The target is the DNA-binding protein HB1: MAKNRTELVAEVAEKSGKSQATVNAVLDAVFQAFETSVSKGEKITIPGWLAIERTDRAARTGRNPQTGETIQIPAGHGVKLTAGSKLKAAVATKKKATKATSKKKK

The starting binder is an antibody Fv: VH: QITLKESGPTLVKPTQTLTLTCTVSGFSVSDYAVNWIRQPPGKALEWLGVINYNGDQDYNAAFMSRLTITKDNSKNQVVLTMNNMDPVDTATYYCARFGGRSAGGAIAYWGQGTLVTVSS VL: DIQMTQSPSSLSASVGDRVTITCKASQDIRSMLAWYQQKPGKAPKLLIYDASSRATGVPDRFSGSGYGTDFTFTISSLQPEDIATYFCQQNYDDERTFGQGTKLEIK

Computed backbone of the complex, before any changes:
Amino acid sequence: MAKNRTELVAEVAEKSGKSQATVNAVLDAVFQAFETSVSKGEKITIPGWLAIERTDRAARTGRNPQTGETIQIPAGHGVKLTAGSKLKAAVATKKKATKATSKKKK
Amino acid sequence: QITLKESGPTLVKPTQTLTLTCTVSGFSVSDYAVNWIRQPPGKALEWLGVINYNGDQDYNAAFMSRLTITKDNSKNQVVLTMNNMDPVDTATYYCARFGGRSAGGAIAYWGQGTLVTVSS
Amino acid sequence: DIQMTQSPSSLSASVGDRVTITCKASQDIRSMLAWYQQKPGKAPKLLIYDASSRATGVPDRFSGSGYGTDFTFTISSLQPEDIATYFCQQNYDDERTFGQGTKLEIK
């Protein structure tokens, strides 16, 4: 049911005519680029497909529920992925099935 | 079912240009790469090149000065053009597709092949 | 490009024999090697991919092994219908290359 990285690489190679070694190398470089950009707070947007960005949570104050004392909660980071319009359209039920959705067949 | 079929057998004179058409069914050439491969009589298979889903091509370096691979997505056809044919180019020519997830990066779907003879 | 060297170039064996064919790559190709069977006048048929995985419908008597540069193809019990030429092929590099083939005959 689920597709692992090896299966994805084989499928991309089959579509692109590139070897699996080439596809793996490019995919590694893509993930490395994602890692570098989010660590710097740079957003990557691939129109129609996805965006990836670091999210930032400001430092704030809270209270220790046991003592009532004010405590400092330090700033934090997260990572956010956002689906693009082509992926959203691919799962829409009002259209013909895509490769990622079931096909109606009688 | 996935099928590939090369245009019929061809007799070509030396220096002439070979043109072969691969017609496919069971998949779209706009979604999958198609390879050309040849086999001289009694000899090893030689990978000639590939055209990928978006139209980009890669060629065997030994042949790239003489080869062009093109396609027509609407006709589901891939075309091999090879210039300046020589008798050593006599071979069976195949179009072929990489297999699905269960074939790794191997070529699993082959046309029946077409014999190209280069002689005077 | 990556050269693929098969041995032996031809082989004669009896029904029931174990047959072994080797393939050497000129550089590390990991497990990215396929084995094909080709009968006279026919297109190649994929038997083994990724060095050791059998393609759908391929009998258990066919197997492969290896990693890196040295690869082995084995028919555990030769059958009359196995008369063919066998080829290895690397798919590690974009420029795919084939071994020169091993012609297998039955005594």

The site runs from a target helix bearing Glu7, Glu14, Lys15 and Ser16, through a loop of Gly17, Lys18 and Ser19, into a helix bearing Gln20, Ala21 and Thr22. The heavy chain (HC) mainly meets the first helix and the light chain (LC) the second, and both reach the loop. Numbering is sequential along each chain. All structures and binding effects here come from computation, not measurement.

The first variant is HC Y53D. The tyrosine, in CDR-H2, lies against target Lys15 and Ser16 and shares a backbone hydrogen bond with Lys15. The change seems to hurt predicted binding badly and is dropped. No reliable pose emerges, but aspartate plausibly offers too little nonpolar surface for the lysine's hydrocarbon stem.

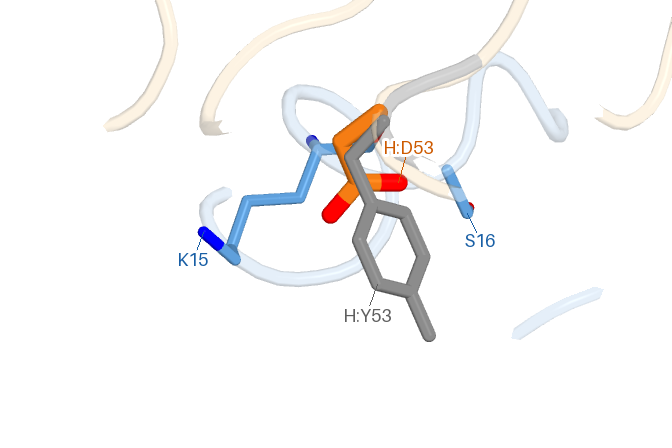
HC Y53D beside target Lys15 and Ser16, with the old side chain gray, the new one orange and the target blue. Dashes in these pictures mark polar contacts in a single prediction; some don't hold up in repeat predictions, and the text doesn't count them.

HC Y32L replaces a CDR-H1 tyrosine that rests on target Glu14. With leucine, the binder is predicted to grip better, making this the best design so far. Leucine also rests on Glu14, so a smaller, branched side chain may simply fit the helix more comfortably.

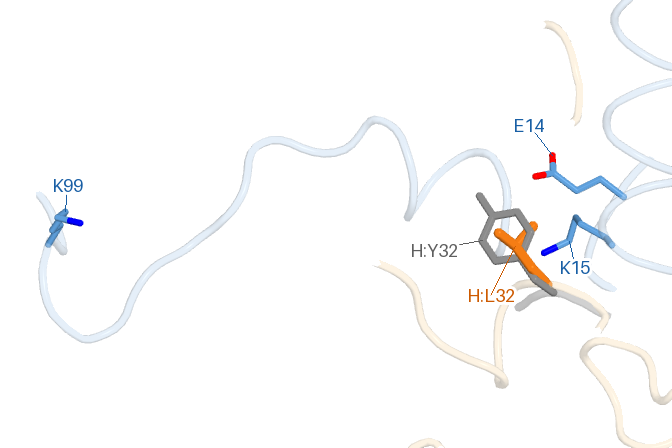
HC Y32L with target Glu14 and Lys15.

HC G104Y adds a ring where CDR-H3 only grazes target Gln20. It leaves modelled binding about the same and is not kept. The tyrosine reaches target Thr6 and its backbone hydrogen-bonds to Gln20, so extra contacts need not bring a gain.

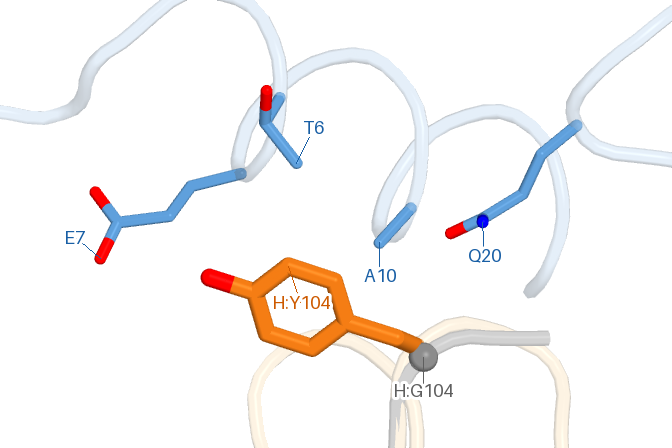
HC G104Y with target Thr6, Glu7, Ala10 and Gln20.

HC A33Y + G100Y enlarges two small residues. The alanine's backbone bonds to that of target Glu14, while the glycine brushes target Ala10 and Glu14. The computation predicts much weaker binding, and the pair is discarded. There is no dependable pose to inspect, but either ring could crowd the helix.

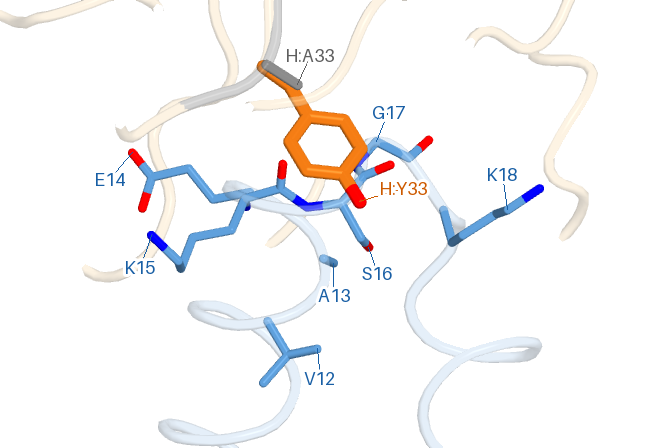
HC A33Y with target residues Val12 through Lys18.

HC F98P + R101N alters CDR-H3, where the phenylalanine covers target Glu14 and Gly17, and the arginine touches target Glu7 and the like-charged Lys3. The pair seems to do little to predicted binding and is set aside. Proline hardly reaches Glu14, asparagine meets target Ala10, and the HC Gly100 backbone gains a bond to Glu14. HC Val50 and LC Arg96 lose contacts with the target loop, so gains and losses may cancel.

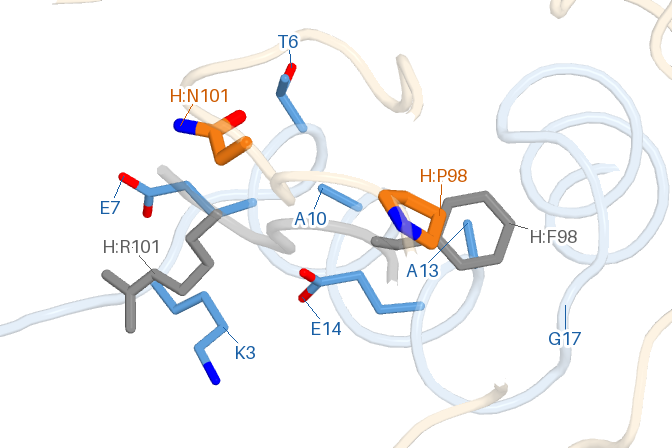
HC F98P + R101N with target Lys3, Glu7, Ala10, Glu14 and Gly17.

HC R101K + LC M32E changes that same arginine and a CDR-L1 methionine lying against target Gln20 and Ala21. With both, the binder is expected to hold more tightly, and it becomes the best design so far. Lysine keeps the Glu7 contact without the close approach to target Lys3, and glutamate hydrogen-bonds to Gln20. Reduced repulsion, the new bond or both could be responsible.

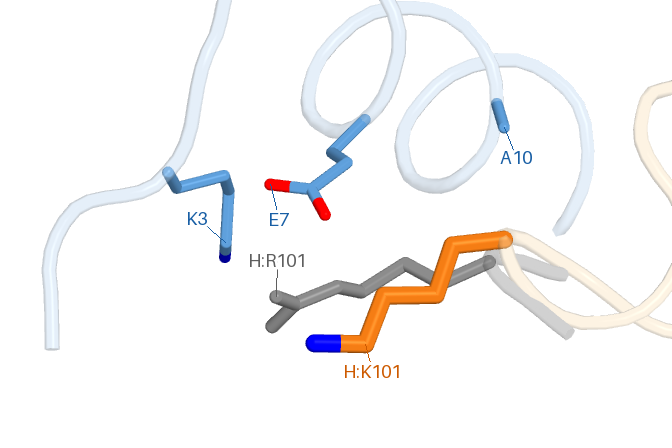
HC R101K with target Lys3, Glu7 and Ala10.

HC L32F puts a ring back where leucine now touches both target Glu14 and Lys15. It weakens predicted binding, so leucine stays. Phenylalanine retains only the Glu14 contact. Since tyrosine also trails leucine, this spot appears to suit a compact aliphatic group better than a flat ring.

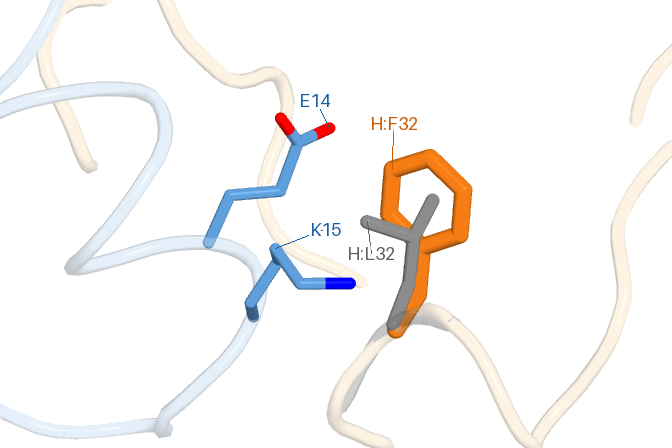
HC L32F with target Glu14 and Lys15.

HC L32T + F98R replaces that leucine and the phenylalanine over target Glu14 and Gly17. Binding is computed to be far weaker, and neither replacement is kept. No trustworthy pose results. Arginine might seem a natural partner for Glu14, but making both positions more polar may sacrifice their packing.

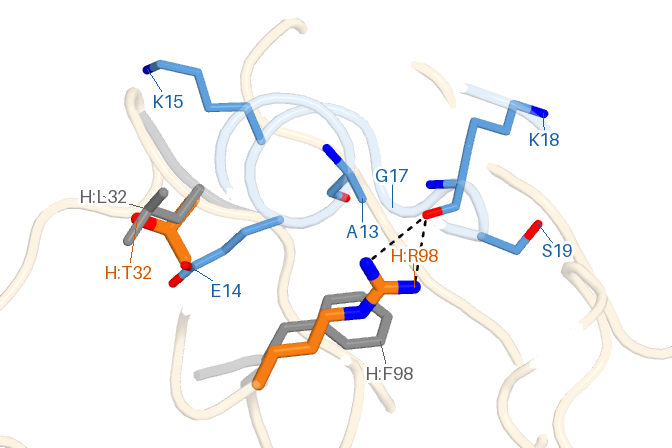
HC L32T + F98R with target Glu14, Lys15, Gly17 and their neighbors.

HC D31I replaces a CDR-H1 aspartate whose backbone hydrogen-bonds to target Lys15. The change seems neutral in the prediction, and aspartate remains. Isoleucine makes the same bond, probably because a main-chain contact asks little of the side chain.

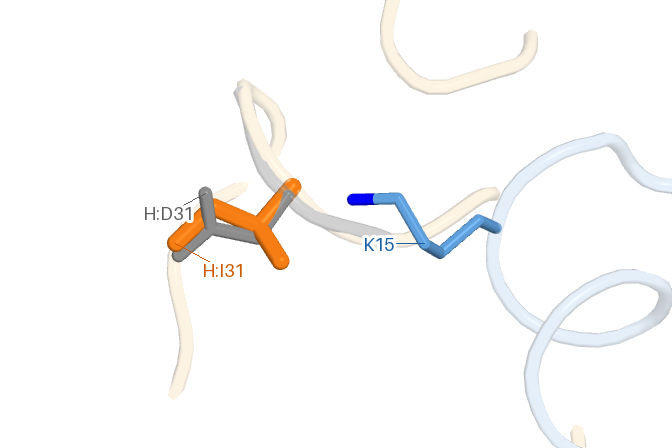
HC D31I with target Lys15.

HC N52L + Y53W changes neighbors in CDR-H2. The asparagine touches target Ser16 and hydrogen-bonds to its backbone, while the tyrosine lies along target Lys15. With this pair, the modelled grip is far worse, and the variant is abandoned. No pose is credible enough to show why. Leucine's side chain cannot make asparagine's bond, and tryptophan may be too bulky.

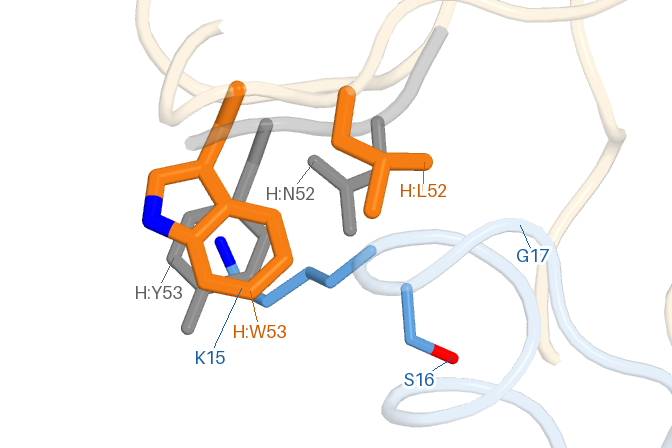
HC N52L + Y53W with target Lys15, Ser16 and Gly17.

HC Y53F + R97K removes that tyrosine's hydroxyl and replaces a CDR-H3 arginine that forms a salt bridge with target Glu14. The pair strengthens predicted binding and gives the best design so far. Phenylalanine preserves the packing and backbone bond with target Lys15, and lysine preserves the salt bridge. These contacts neither explain the gain nor show which replacement supplies it.

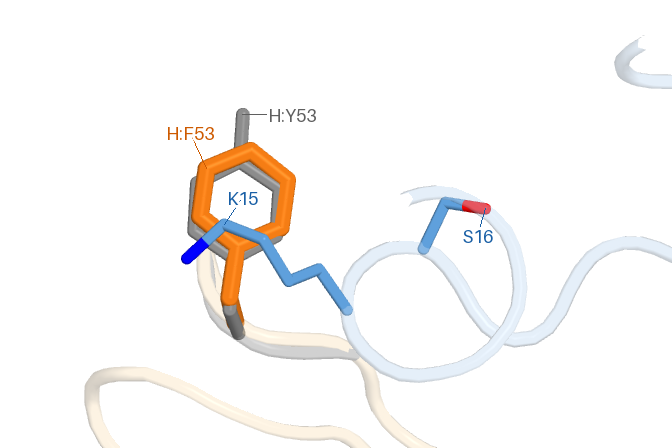
HC Y53F with target Lys15 and Ser16.

HC D31T + LC D93S removes two negative charges, one at the backbone contact with target Lys15 and one where CDR-L3 skims target Ser19. The computation predicts essentially unchanged binding, and both aspartates stay. Threonine keeps the backbone bond and serine remains peripheral, suggesting that these charges matter little.

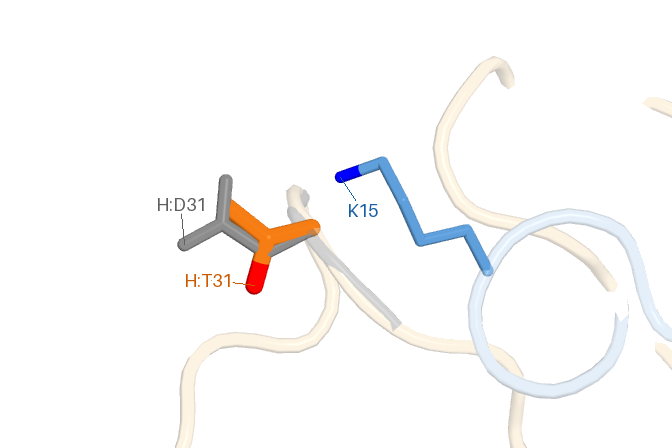
HC D31T with target Lys15.

HC A33R + G105K puts long, positive side chains in place of the alanine bonded to target Glu14 and a glycine just reaching target Gln20. The change seems to hurt greatly in the prediction and is rejected. The binder cannot be placed with confidence. Both variants that enlarge HC Ala33 fare badly, which suggests tight space there, although neither tests it alone.

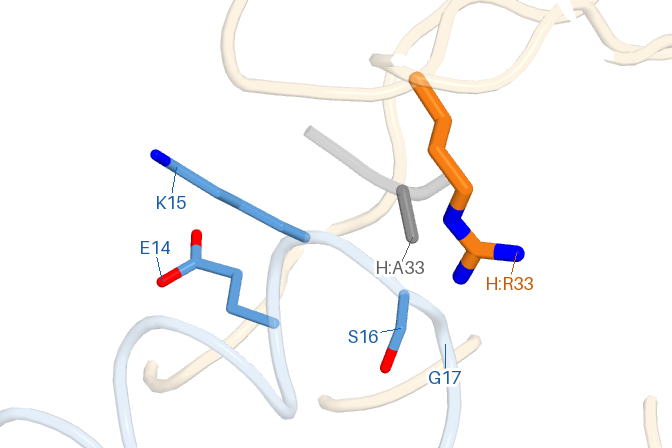
HC A33R with target Glu14, Lys15, Ser16 and Gly17.

HC F53L exchanges the ring lying on target Lys15 for a branched chain. With leucine, the binder is predicted to grip about as well, and phenylalanine is retained. Leucine keeps both the packing and the backbone bond, although HC Asp31 loses its bond to Lys15. Nonpolar surface here seems to matter more than aromaticity.

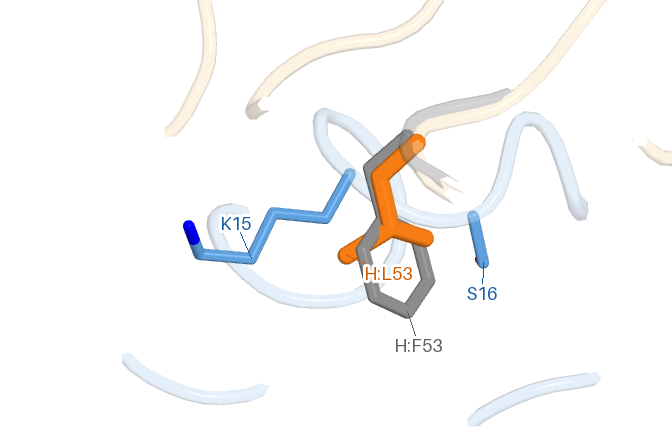
HC F53L with target Lys15 and Ser16.

HC F53Q + G100N introduces amides in place of that phenylalanine and the glycine near target Ala10 and Glu14. The pair weakens modelled binding and is not adopted. Glutamine keeps the contacts with target Lys15, and asparagine scarcely meets Glu14. HC Asp31 and LC Glu32 lose their hydrogen bonds, while the HC Gly104 backbone gains one to target Gln20. Either polarity at HC position 53 or a shifted CDR-H3 could account for the decline.

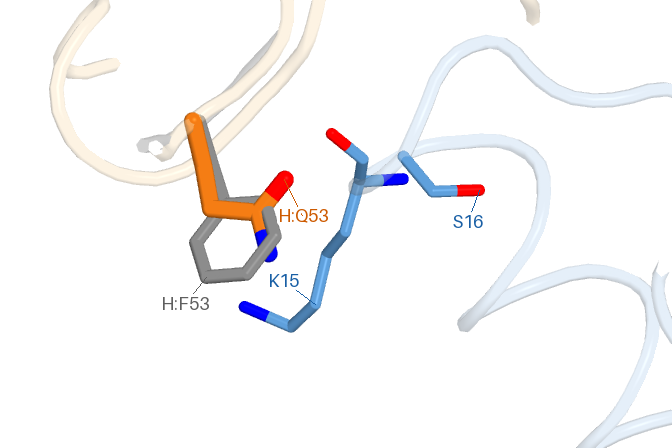
HC F53Q with target Lys15 and Ser16.

HC G100Y alone replaces the glycine that brushes target Ala10 and Glu14. Binding is predicted to weaken, so glycine stays. Tyrosine settles against Glu14 and HC Gly104 again bonds to target Gln20, but the bonds from HC Asn52 to target Ser16 and from LC Glu32 to Gln20 disappear. A side chain here may nudge the rest of the interface out of alignment.

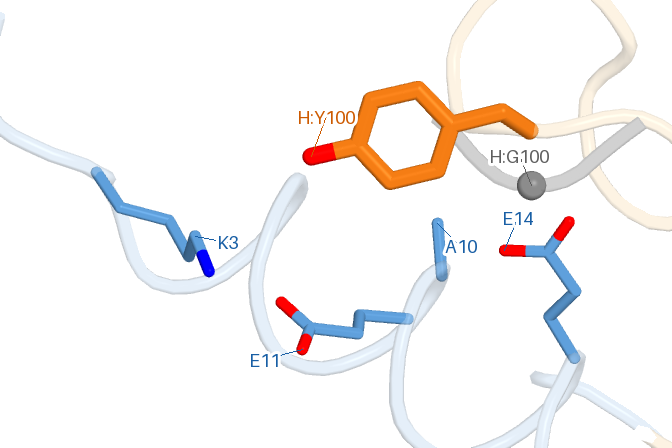
HC G100Y with target Lys3, Ala10, Glu11 and Glu14.

The best design overall carries HC Y32L + Y53F + R97K + R101K and LC M32E: VH: QITLKESGPTLVKPTQTLTLTCTVSGFSVSDLAVNWIRQPPGKALEWLGVINFNGDQDYNAAFMSRLTITKDNSKNQVVLTMNNMDPVDTATYYCAKFGGKSAGGAIAYWGQGTLVTVSS VL: DIQMTQSPSSLSASVGDRVTITCKASQDIRSELAWYQQKPGKAPKLLIYDASSRATGVPDRFSGSGYGTDFTFTISSLQPEDIATYFCQQNYDDERTFGQGTKLEIK

It is predicted to bind far better than the starting Fv, with moderate confidence in the modelled interface.

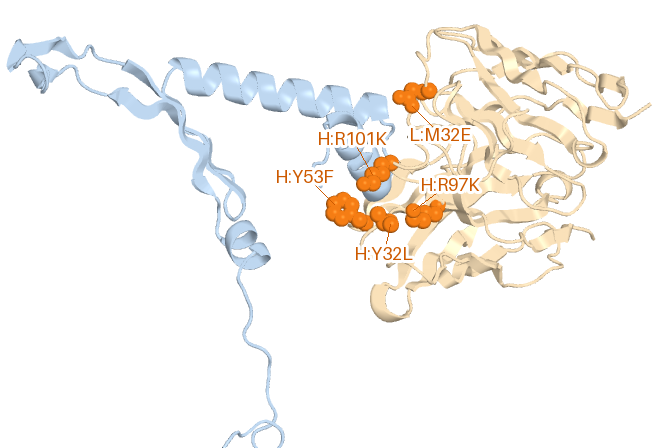
The final complex, with the target pale blue, the binder pale orange and the side chains that differ from the start as orange spheres.

The predictions favor a binder that fits closely around target Glu14 through Ser16. It makes backbone bonds from HC positions 33 and 53, with leucine in preference to a ring at HC 32 and a nonpolar side chain such as phenylalanine or leucine at HC 53. HC Asn52 bonds to the Ser16 backbone, and HC Phe98 covers target Glu14 and Gly17. Lysines at HC 97 and 101 face target Glu14 and Glu7, and LC Glu32 bonds to target Gln20, though each of these was favored only as part of a pair. HC Asp58 and LC Asp94 form salt bridges with target Lys18, while LC Tyr92 and Arg96 hydrogen-bond to the same loop. These four positions were never varied.

HC positions 31 and 104 and LC position 93 tolerate the replacements tried. The predictions argue against aspartate at HC 53 and bulk at HC 100. Less certainly, because the evidence comes from paired replacements, they also disfavor enlarging HC Ala33, giving up the HC Asn52 amide, or making HC 32 and 98 polar together.